User: The target is a DUF5678 domain-containing protein.
Target sequence: MTFFESERATYHANYEALLVHEGKFVAIKGETIAGVRQTYDQVVELGYERFGPVPFLVKRIRLEDDTTSHFIRP
Starting antibody Fv, numbered sequentially along each chain: VH: QVQLKESGPGLVAPSQSLSITCTVSGFSLTDHFVHWVRQPPGKGLEWLGVIFLKGSTYYNSALMSRLSINRDNSKSQVFLKLNSLQTDDTAIYYCARNNYTEGQVFSYWGQGTLVTVSA VL: DIQMTQSPASLSASVGETVTITCRASENIYDRLAWYQHKQGKSPQLLVYNADNLEEGVPSRFSGSGSGTQFSLKINSLQPEDFGSYYCQHHFFLPLTFGGGTKLEIK

Predicted structure:
Amino acid sequence: MTFFESERATYHANYEALLVHEGKFVAIKGETIAGVRQTYDQVVELGYERFGPVPFLVKRIRLEDDTTSHFIRP
Amino acid sequence: QVQLKESGPGLVAPSQSLSITCTVSGFSLTDHFVHWVRQPPGKGLEWLGVIFLKGSTYYNSALMSRLSINRDNSKSQVFLKLNSLQTDDTAIYYCARNNYTEGQVFSYWGQGTLVTVSA
Amino acid sequence: DIQMTQSPASLSASVGETVTITCRASENIYDRLAWYQHKQGKSPQLLVYNADNLEEGVPSRFSGSGSGTQFSLKINSLQPEDFGSYYCQHHFFLPLTFGGGTKLEIK
Repeated sequence: MTFFESERATYHANYEALLVHEGKFVAIKGETIAGVRQTYDQVVELGYERFGPVPFLVKRIRLEDDTTSHFIRP
Repeated sequence: QVQLKESGPGLVAPSQSLSITCTVSGFSLTDHFVHWVRQPPGKGLEWLGVIFLKGSTYYNSALMSRLSINRDNSKSQVFLKLNSLQTDDTAIYYCARNNYTEGQVFSYWGQGTLVTVSA
Repeated sequence: DIQMTQSPASLSASVGETVTITCRASENIYDRLAWYQHKQGKSPQLLVYNADNLEEGVPSRFSGSGSGTQFSLKINSLQPEDFGSYYCQHHFFLPLTFGGGTKLEIK
């Protein structure tokens, strides 16, 4: 079973913009991105401030899609 | 090196207040939450509350009327206060911190301080 | 609040045996479950987080499994130093709660 399907879709849909912040953390609820922060606890606090005490996705922004793809020439 | 150390009163009378200081080193209170956990003798672990990076708090609902957590960032100290003490507040009190990337799980603990509430 | 129900409350086993401790959450916590060991006179020690991720420095004979509402901690080839109490804790959202604990005694 895949957790947080809506939030994962939001992450994917915004991946290029988020990747500028590789290594930082993003908090997402539904289609809403609360923001990006340097540390896990910083983004968790932002998520609680923006979404309240409800489940939301926290994810480290990574180059995961690039590790398996090579685009050398069209 | 991340370290946490609790300092408490040892013995306190019922109806009085308990104050415990958690002194931290190796990290900033503006980067990591600090949690409090206690264990009454012969019983399990009980989460008490957390102080967030901006100083707001969230408490165990069973204790929230008597519990406060405060801090002094310049001294790297977090304070636990529990009012209107009862004998069943006797416990080892811990402060704890999560690991960097994996959620509110406690990789770092203080050594704990025993507080005995007795007439 | 999410309640964590842990079983058994106590367990006796011999060195070399494999034991399993279970934990149930009152609602879906996905994989957000941790396991701790707590030996008398010491601070608790994190063993497993996110259901099946072993904390650095923890022996590989420990393993976690489960998702949703049912979780297990398995200790293969039990050693004398594994004697003590074990607690699950959810880390899905606040408030955090611990299971009631399992006391593991060596026969």

Reply: Every structure and binding outcome here comes from computation, not experiment.

User: Characterise the binding outcome of H:T30Q, H:H32E and H:T101W together.

Reply: Impaired binding is predicted. Of these heavy-chain edits, H:W101 in CDR-H3 trades a glancing contact with the target's Y40 for packing against its F25 and R60, while H:Q30 still only grazes Q42. H:E32 puts a negative charge beside the target's D41, and the light chain's L:F92 loses the target's F4. Repulsion may outweigh the new packing.

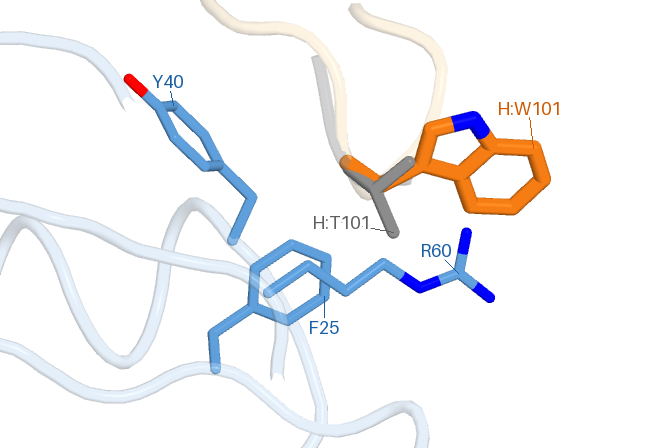
H:T101W near F25, Y40 and R60, with the old binder laid onto the new pose, the old side chain gray, the new one orange and target residues blue. Throughout, dashed lines are the polar contacts of just the one model drawn; the text counts only contacts that most of the models share.

User: Is the mutant with H:D31S, H:K54E and L:D31N predicted to strengthen or weaken binding?

Reply: Predicted to weaken it. In the parent, the best design so far, H:K54 of CDR-H2 lies against E45, hydrogen-bonds to it through the backbone and forms a salt bridge with E49. Glutamate loses these contacts and brings a like charge near E45. This is the likeliest cause, since H:S31 keeps the backbone bond to T39 and L:N31 still rests on F3.

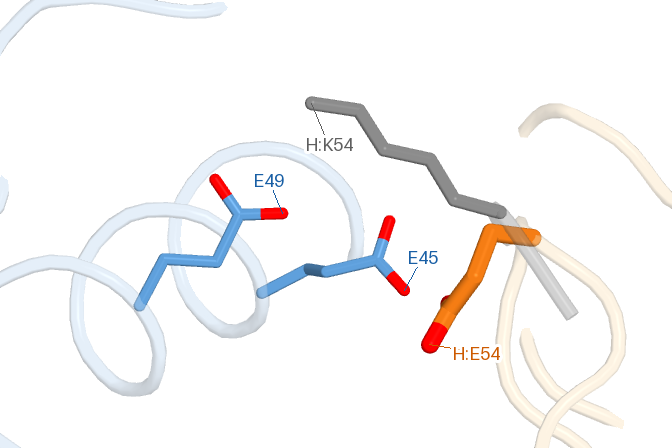
H:K54E with the target's E45 and E49.

User: Suppose H:K54N and H:N98R go in. What happens to binding?

Reply: Predicted binding decreases. H:N54 hydrogen-bonds to E45 but gives up the E49 salt bridge. H:R98 only brushes Y40, where asparagine bonded to D41. The pose shifts, adding packing around T39 and Y40, while H:L53 and H:Q104 also let go of D41. Either edit could be responsible.

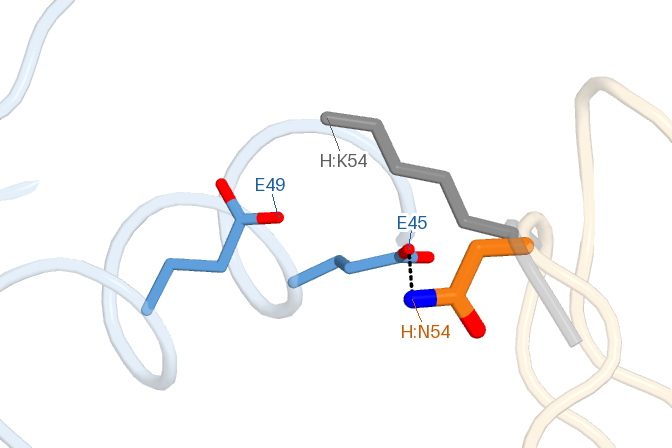
H:K54N with the target's E45 and E49.

User: Up, down, or flat: binding after H:K54L and H:Y100W?

Reply: Down, as modelled. H:W100 settles against F25 and R60, which tyrosine only skimmed. H:L54 preserves the E45 contacts but cannot pair with E49. The lost salt bridge is common to every replacement of H:K54, suggesting that this acidic helix favors a positive charge, though none is a lone edit.

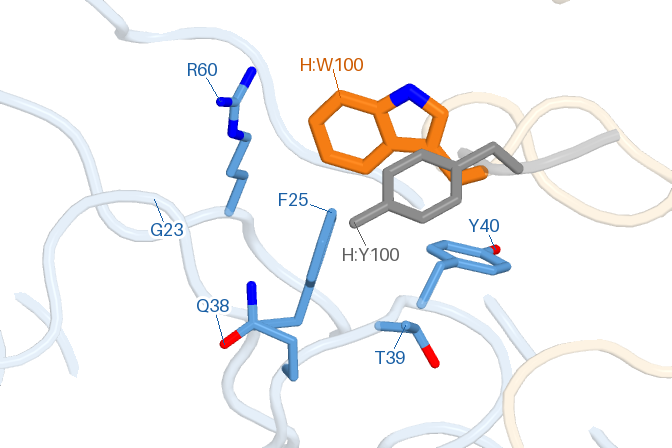
H:Y100W with the target's G23, F25, Q38, T39, Y40 and R60.

User: Briefly: L:D31N with L:F93R, and binding?

Reply: Little predicted effect. L:N31 loosens its contact with F3, arginine at L:93 in CDR-L3 loses the ring's packing on P55, and L:F92 slips off F4. These contacts seem dispensable in this pose. The parent stays.

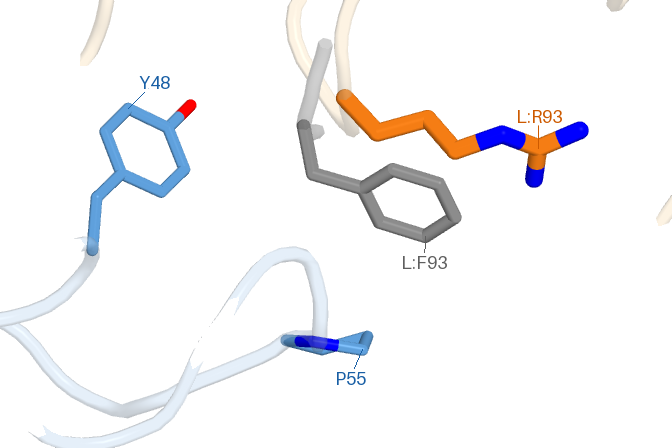
L:F93R with the target's Y48 and P55.

User: Characterise the binding outcome of H:D31Y.

Reply: Essentially unchanged binding is predicted. The backbone bond to T39 goes, and this CDR-H1 tyrosine merely grazes T39, D41 and Q42. H:E102 gains a hydrogen bond to the target's H70, while L:F92 and L:L94 lose packing on F4 and Y48. The changes may cancel, and the edit is not kept.

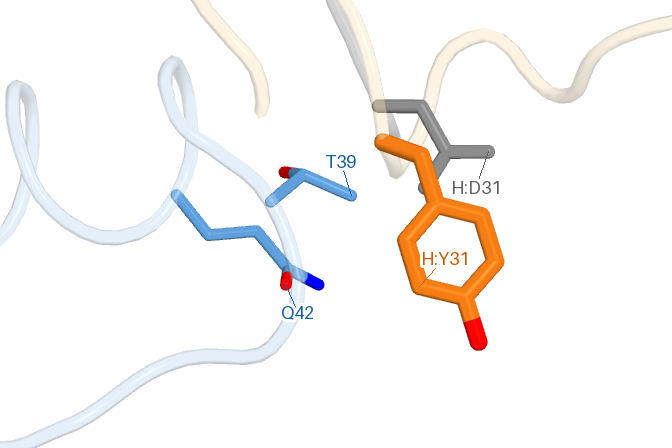
H:D31Y with the target's T39 and Q42.

User: Are H:F33Y and H:G103D together predicted to strengthen or weaken binding?

Reply: Predicted to weaken it greatly, with no reliable pose to inspect. In the parent, H:F33 sits against D41, V44 and E45, and H:G103 lies near Y40. An added hydroxyl could crowd the first site, or aspartate could fit poorly where glycine needs little room.

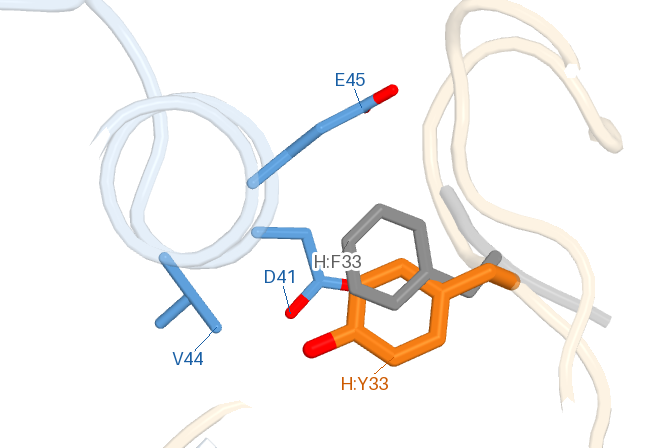
H:F33Y with the target's D41, V44 and E45.

User: What happens to binding with H:F33N alone?

Reply: Predicted binding decreases. Asparagine still touches and hydrogen-bonds to D41, but no longer reaches V44 or E45. This lone edit suggests that the phenyl ring's broad nonpolar cover of the helix is worth more than a small polar side chain can offer.

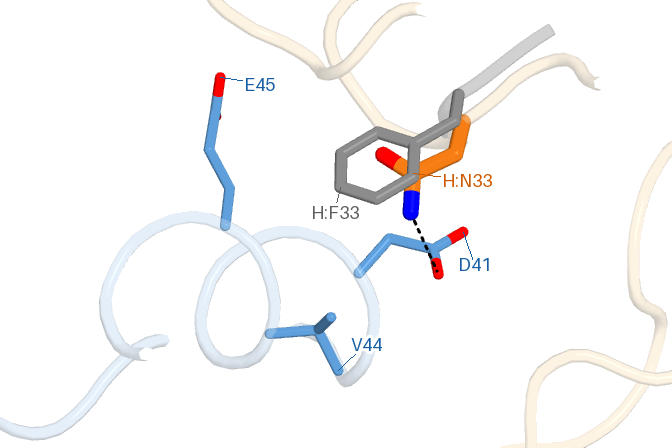
H:F33N with the target's D41, V44 and E45.

User: Up, down, or flat: binding after H:F52Q?

Reply: About flat, in the prediction. H:F52 in CDR-H2 leans on E45 and Y48, and glutamine retains only Y48. An aromatic ring appears unnecessary here, but the swap offers no gain, so phenylalanine stays.

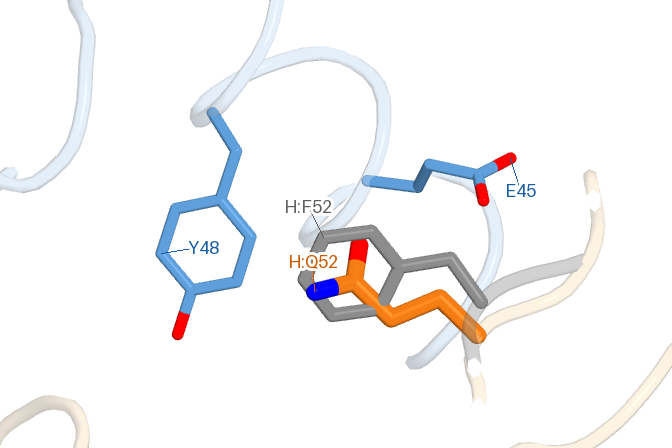
H:F52Q with the target's E45 and Y48.

User: Briefly: H:Y58K and binding?

Reply: It improves predicted binding, and this mutant becomes the parent. The CDR-H2 tyrosine only brushed P53, lysine finds no lasting partner, and L:F93 loses its packing on P55. The contacts do not explain the gain.

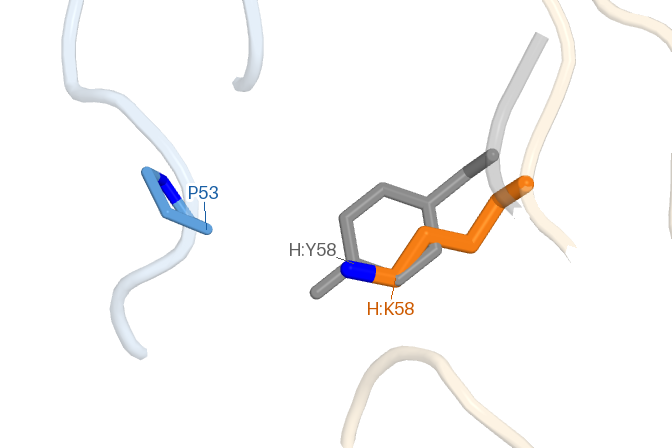
H:Y58K with the target's P53.

User: Characterise the binding outcome of H:K58L with L:R32Y.

Reply: Greatly improved binding is predicted, and both edits carry forward. Arginine at L:32 in CDR-L1 had no stable contact, whereas tyrosine lies against F3 and R73. H:L58 just reaches P53. The pose shifts, so that L:D31 forms a salt bridge with R73 and L:F93 covers V54 and P55, while H:D31 loses hydrogen bonds to T39 and Q42, and H:Q104 to D41.

Aromatic packing, and removing a positive charge near R73, plausibly help, though neither edit is isolated.

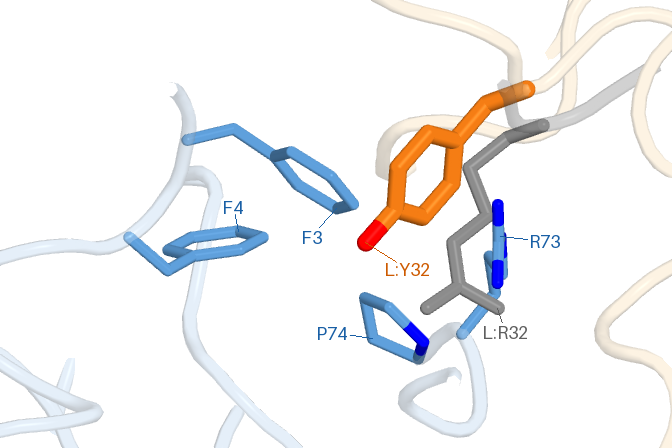
L:R32Y with the target's F3, F4, R73 and P74.

User: Is the mutant with H:N99E, H:Y100R and L:P95L predicted to strengthen or weaken binding?

Reply: Predicted to strengthen it, making this the new parent. H:E99, like the asparagine, has no steady target partner, and H:R100 skims Y40 as tyrosine did. L:L95 reaches P53, which proline did not. H:L58 now nestles against Y48 and P53, and H:T101 against Y40. The added packing may outweigh the hydrogen bonds lost from H:N98 to D41 and from L:L94 to Y48, but the credit belongs to the set.

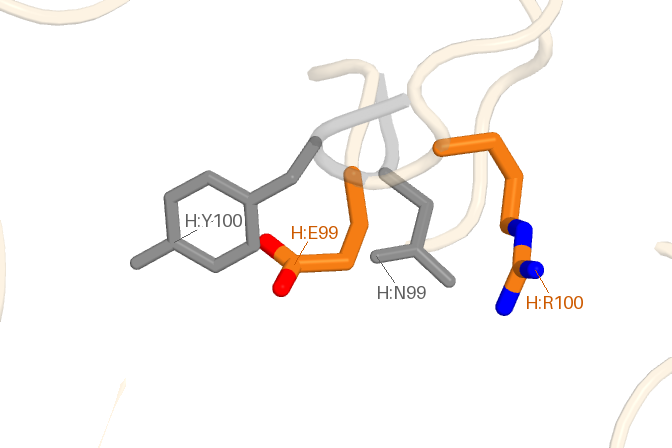
H:Y100R and H:N99E, with no target residue close enough to draw.

User: Suppose H:F52Y, H:T101K and L:F92Y go in. What happens to binding?

Reply: Predicted binding falls sharply, and no dependable pose emerges. All these positions touch the target in the parent: H:F52 at E45 and Y48, H:T101 at F25 and Y40, and L:F92 at F4 and P55. Extra hydroxyls or a charge may be hard to accommodate there, but the culprit is unclear.

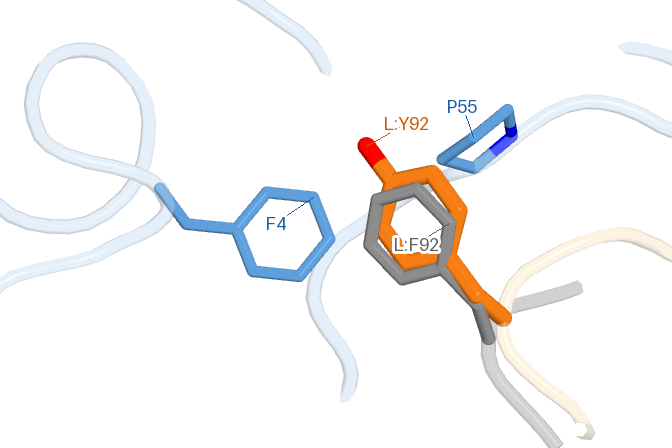
L:F92Y near the target's F4 and P55, with the mutant laid onto the parent's pose.

User: Up, down, or flat: binding after H:S56W?

Reply: Far down, as modelled. The CDR-H2 serine lightly touches E45 and Y48, while tryptophan presses on Y48 and E49. L:L94 regains its backbone bond to Y48 but loses V44, and L:L95 loses P53. The bulky ring probably disturbs the neighboring light-chain packing.

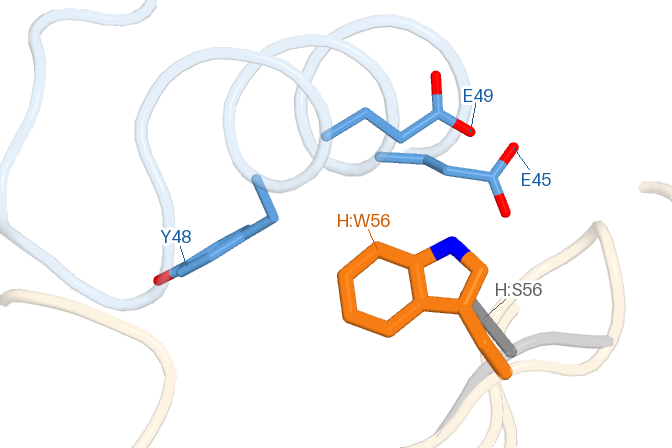
H:S56W with the target's E45, Y48 and E49.

User: Briefly: H:F52S with H:Q104L, and binding?

Reply: They severely impair predicted binding. H:S52 keeps Y48 and swaps packing on E45 for a hydrogen bond. H:L104 rests on Y40, giving up glutamine's bond to D41, which the parent has regained. In the shifted pose, H:S56 meets Y48 and L:Y30 meets R8, but H:F33 loses its D41 backbone bond and E45 packing, and H:L53 leaves Q42. The looser hold on the helix probably matters, whichever edit causes it.

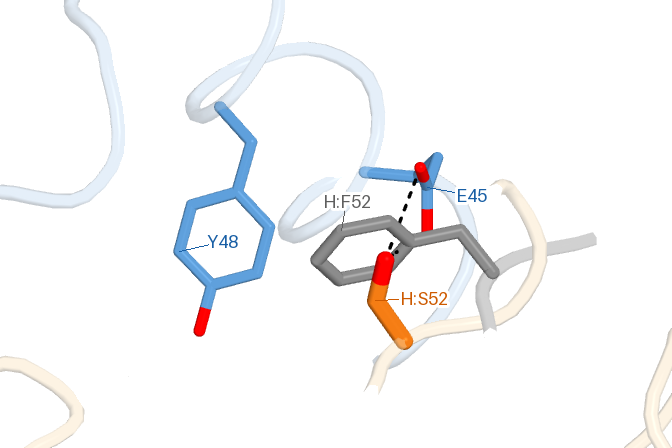
H:F52S with the target's E45 and Y48.

User: Characterise the binding outcome of H:L53F, H:N98D and L:Y32K.

Reply: Severely impaired binding is predicted, without a trustworthy pose. In the parent, H:L53 fits against D41, Q42 and E45, H:N98 lies near Y40 and D41, and L:Y32 covers F3 and F4. Crowding the helix, placing an acid near D41 or removing the light-chain ring could each contribute.

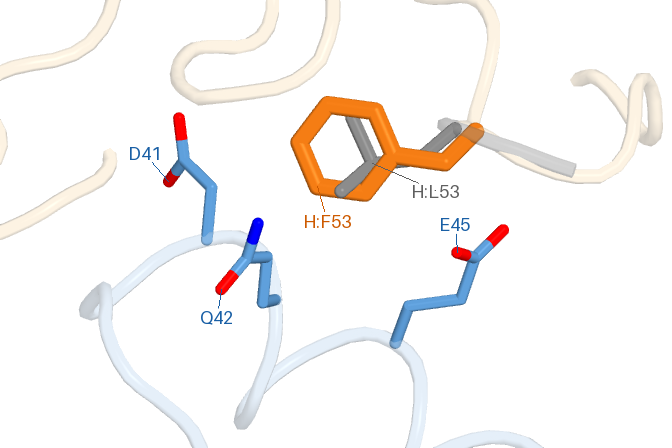
H:L53F with the target's D41, Q42 and E45.

User: Which design comes out best overall?

Reply: The one carrying H:Y58L, H:N99E, H:Y100R, L:R32Y and L:P95L. Its modelled interface is confident, and its predicted binding is far better than the start's.
Final sequence: VH: QVQLKESGPGLVAPSQSLSITCTVSGFSLTDHFVHWVRQPPGKGLEWLGVIFLKGSTLYNSALMSRLSINRDNSKSQVFLKLNSLQTDDTAIYYCARNERTEGQVFSYWGQGTLVTVSA VL: DIQMTQSPASLSASVGETVTITCRASENIYDYLAWYQHKQGKSPQLLVYNADNLEEGVPSRFSGSGSGTQFSLKINSLQPEDFGSYYCQHHFFLLLTFGGGTKLEIK

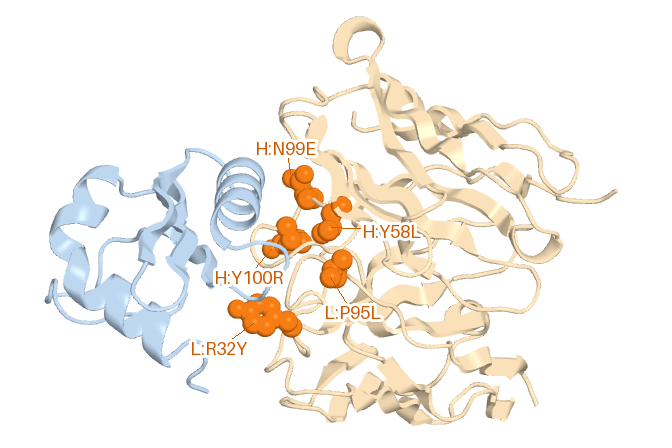
The final complex, with the target pale blue, the binder pale orange and side chains that differ from the start as orange spheres.

User: What does this target want from a binder?

Reply: The predictions favor nonpolar cover of the acidic helix from D41 to E49, with a few polar partners. H:F33 and H:L53 supply packing and backbone bonds, H:Q104 bonds to D41, and H:K54 offers E49 a positive charge. H:52 accepts phenylalanine or, in the starting design, glutamine. Nearby, small H:T101 and H:G103 meet Y40.

They also favor aromatic side chains at L:Y30, L:Y32 and L:F92 around F3 and F4, and hydrophobic ones at H:L58, L:F93, L:L94 and L:L95 across Y48 and the P53 to P55 loop.

The clearest things to avoid are a small polar residue at H:33 and great bulk at H:56. Combined edits also argue against acids near D41 or E45, and against giving up the E49 salt bridge.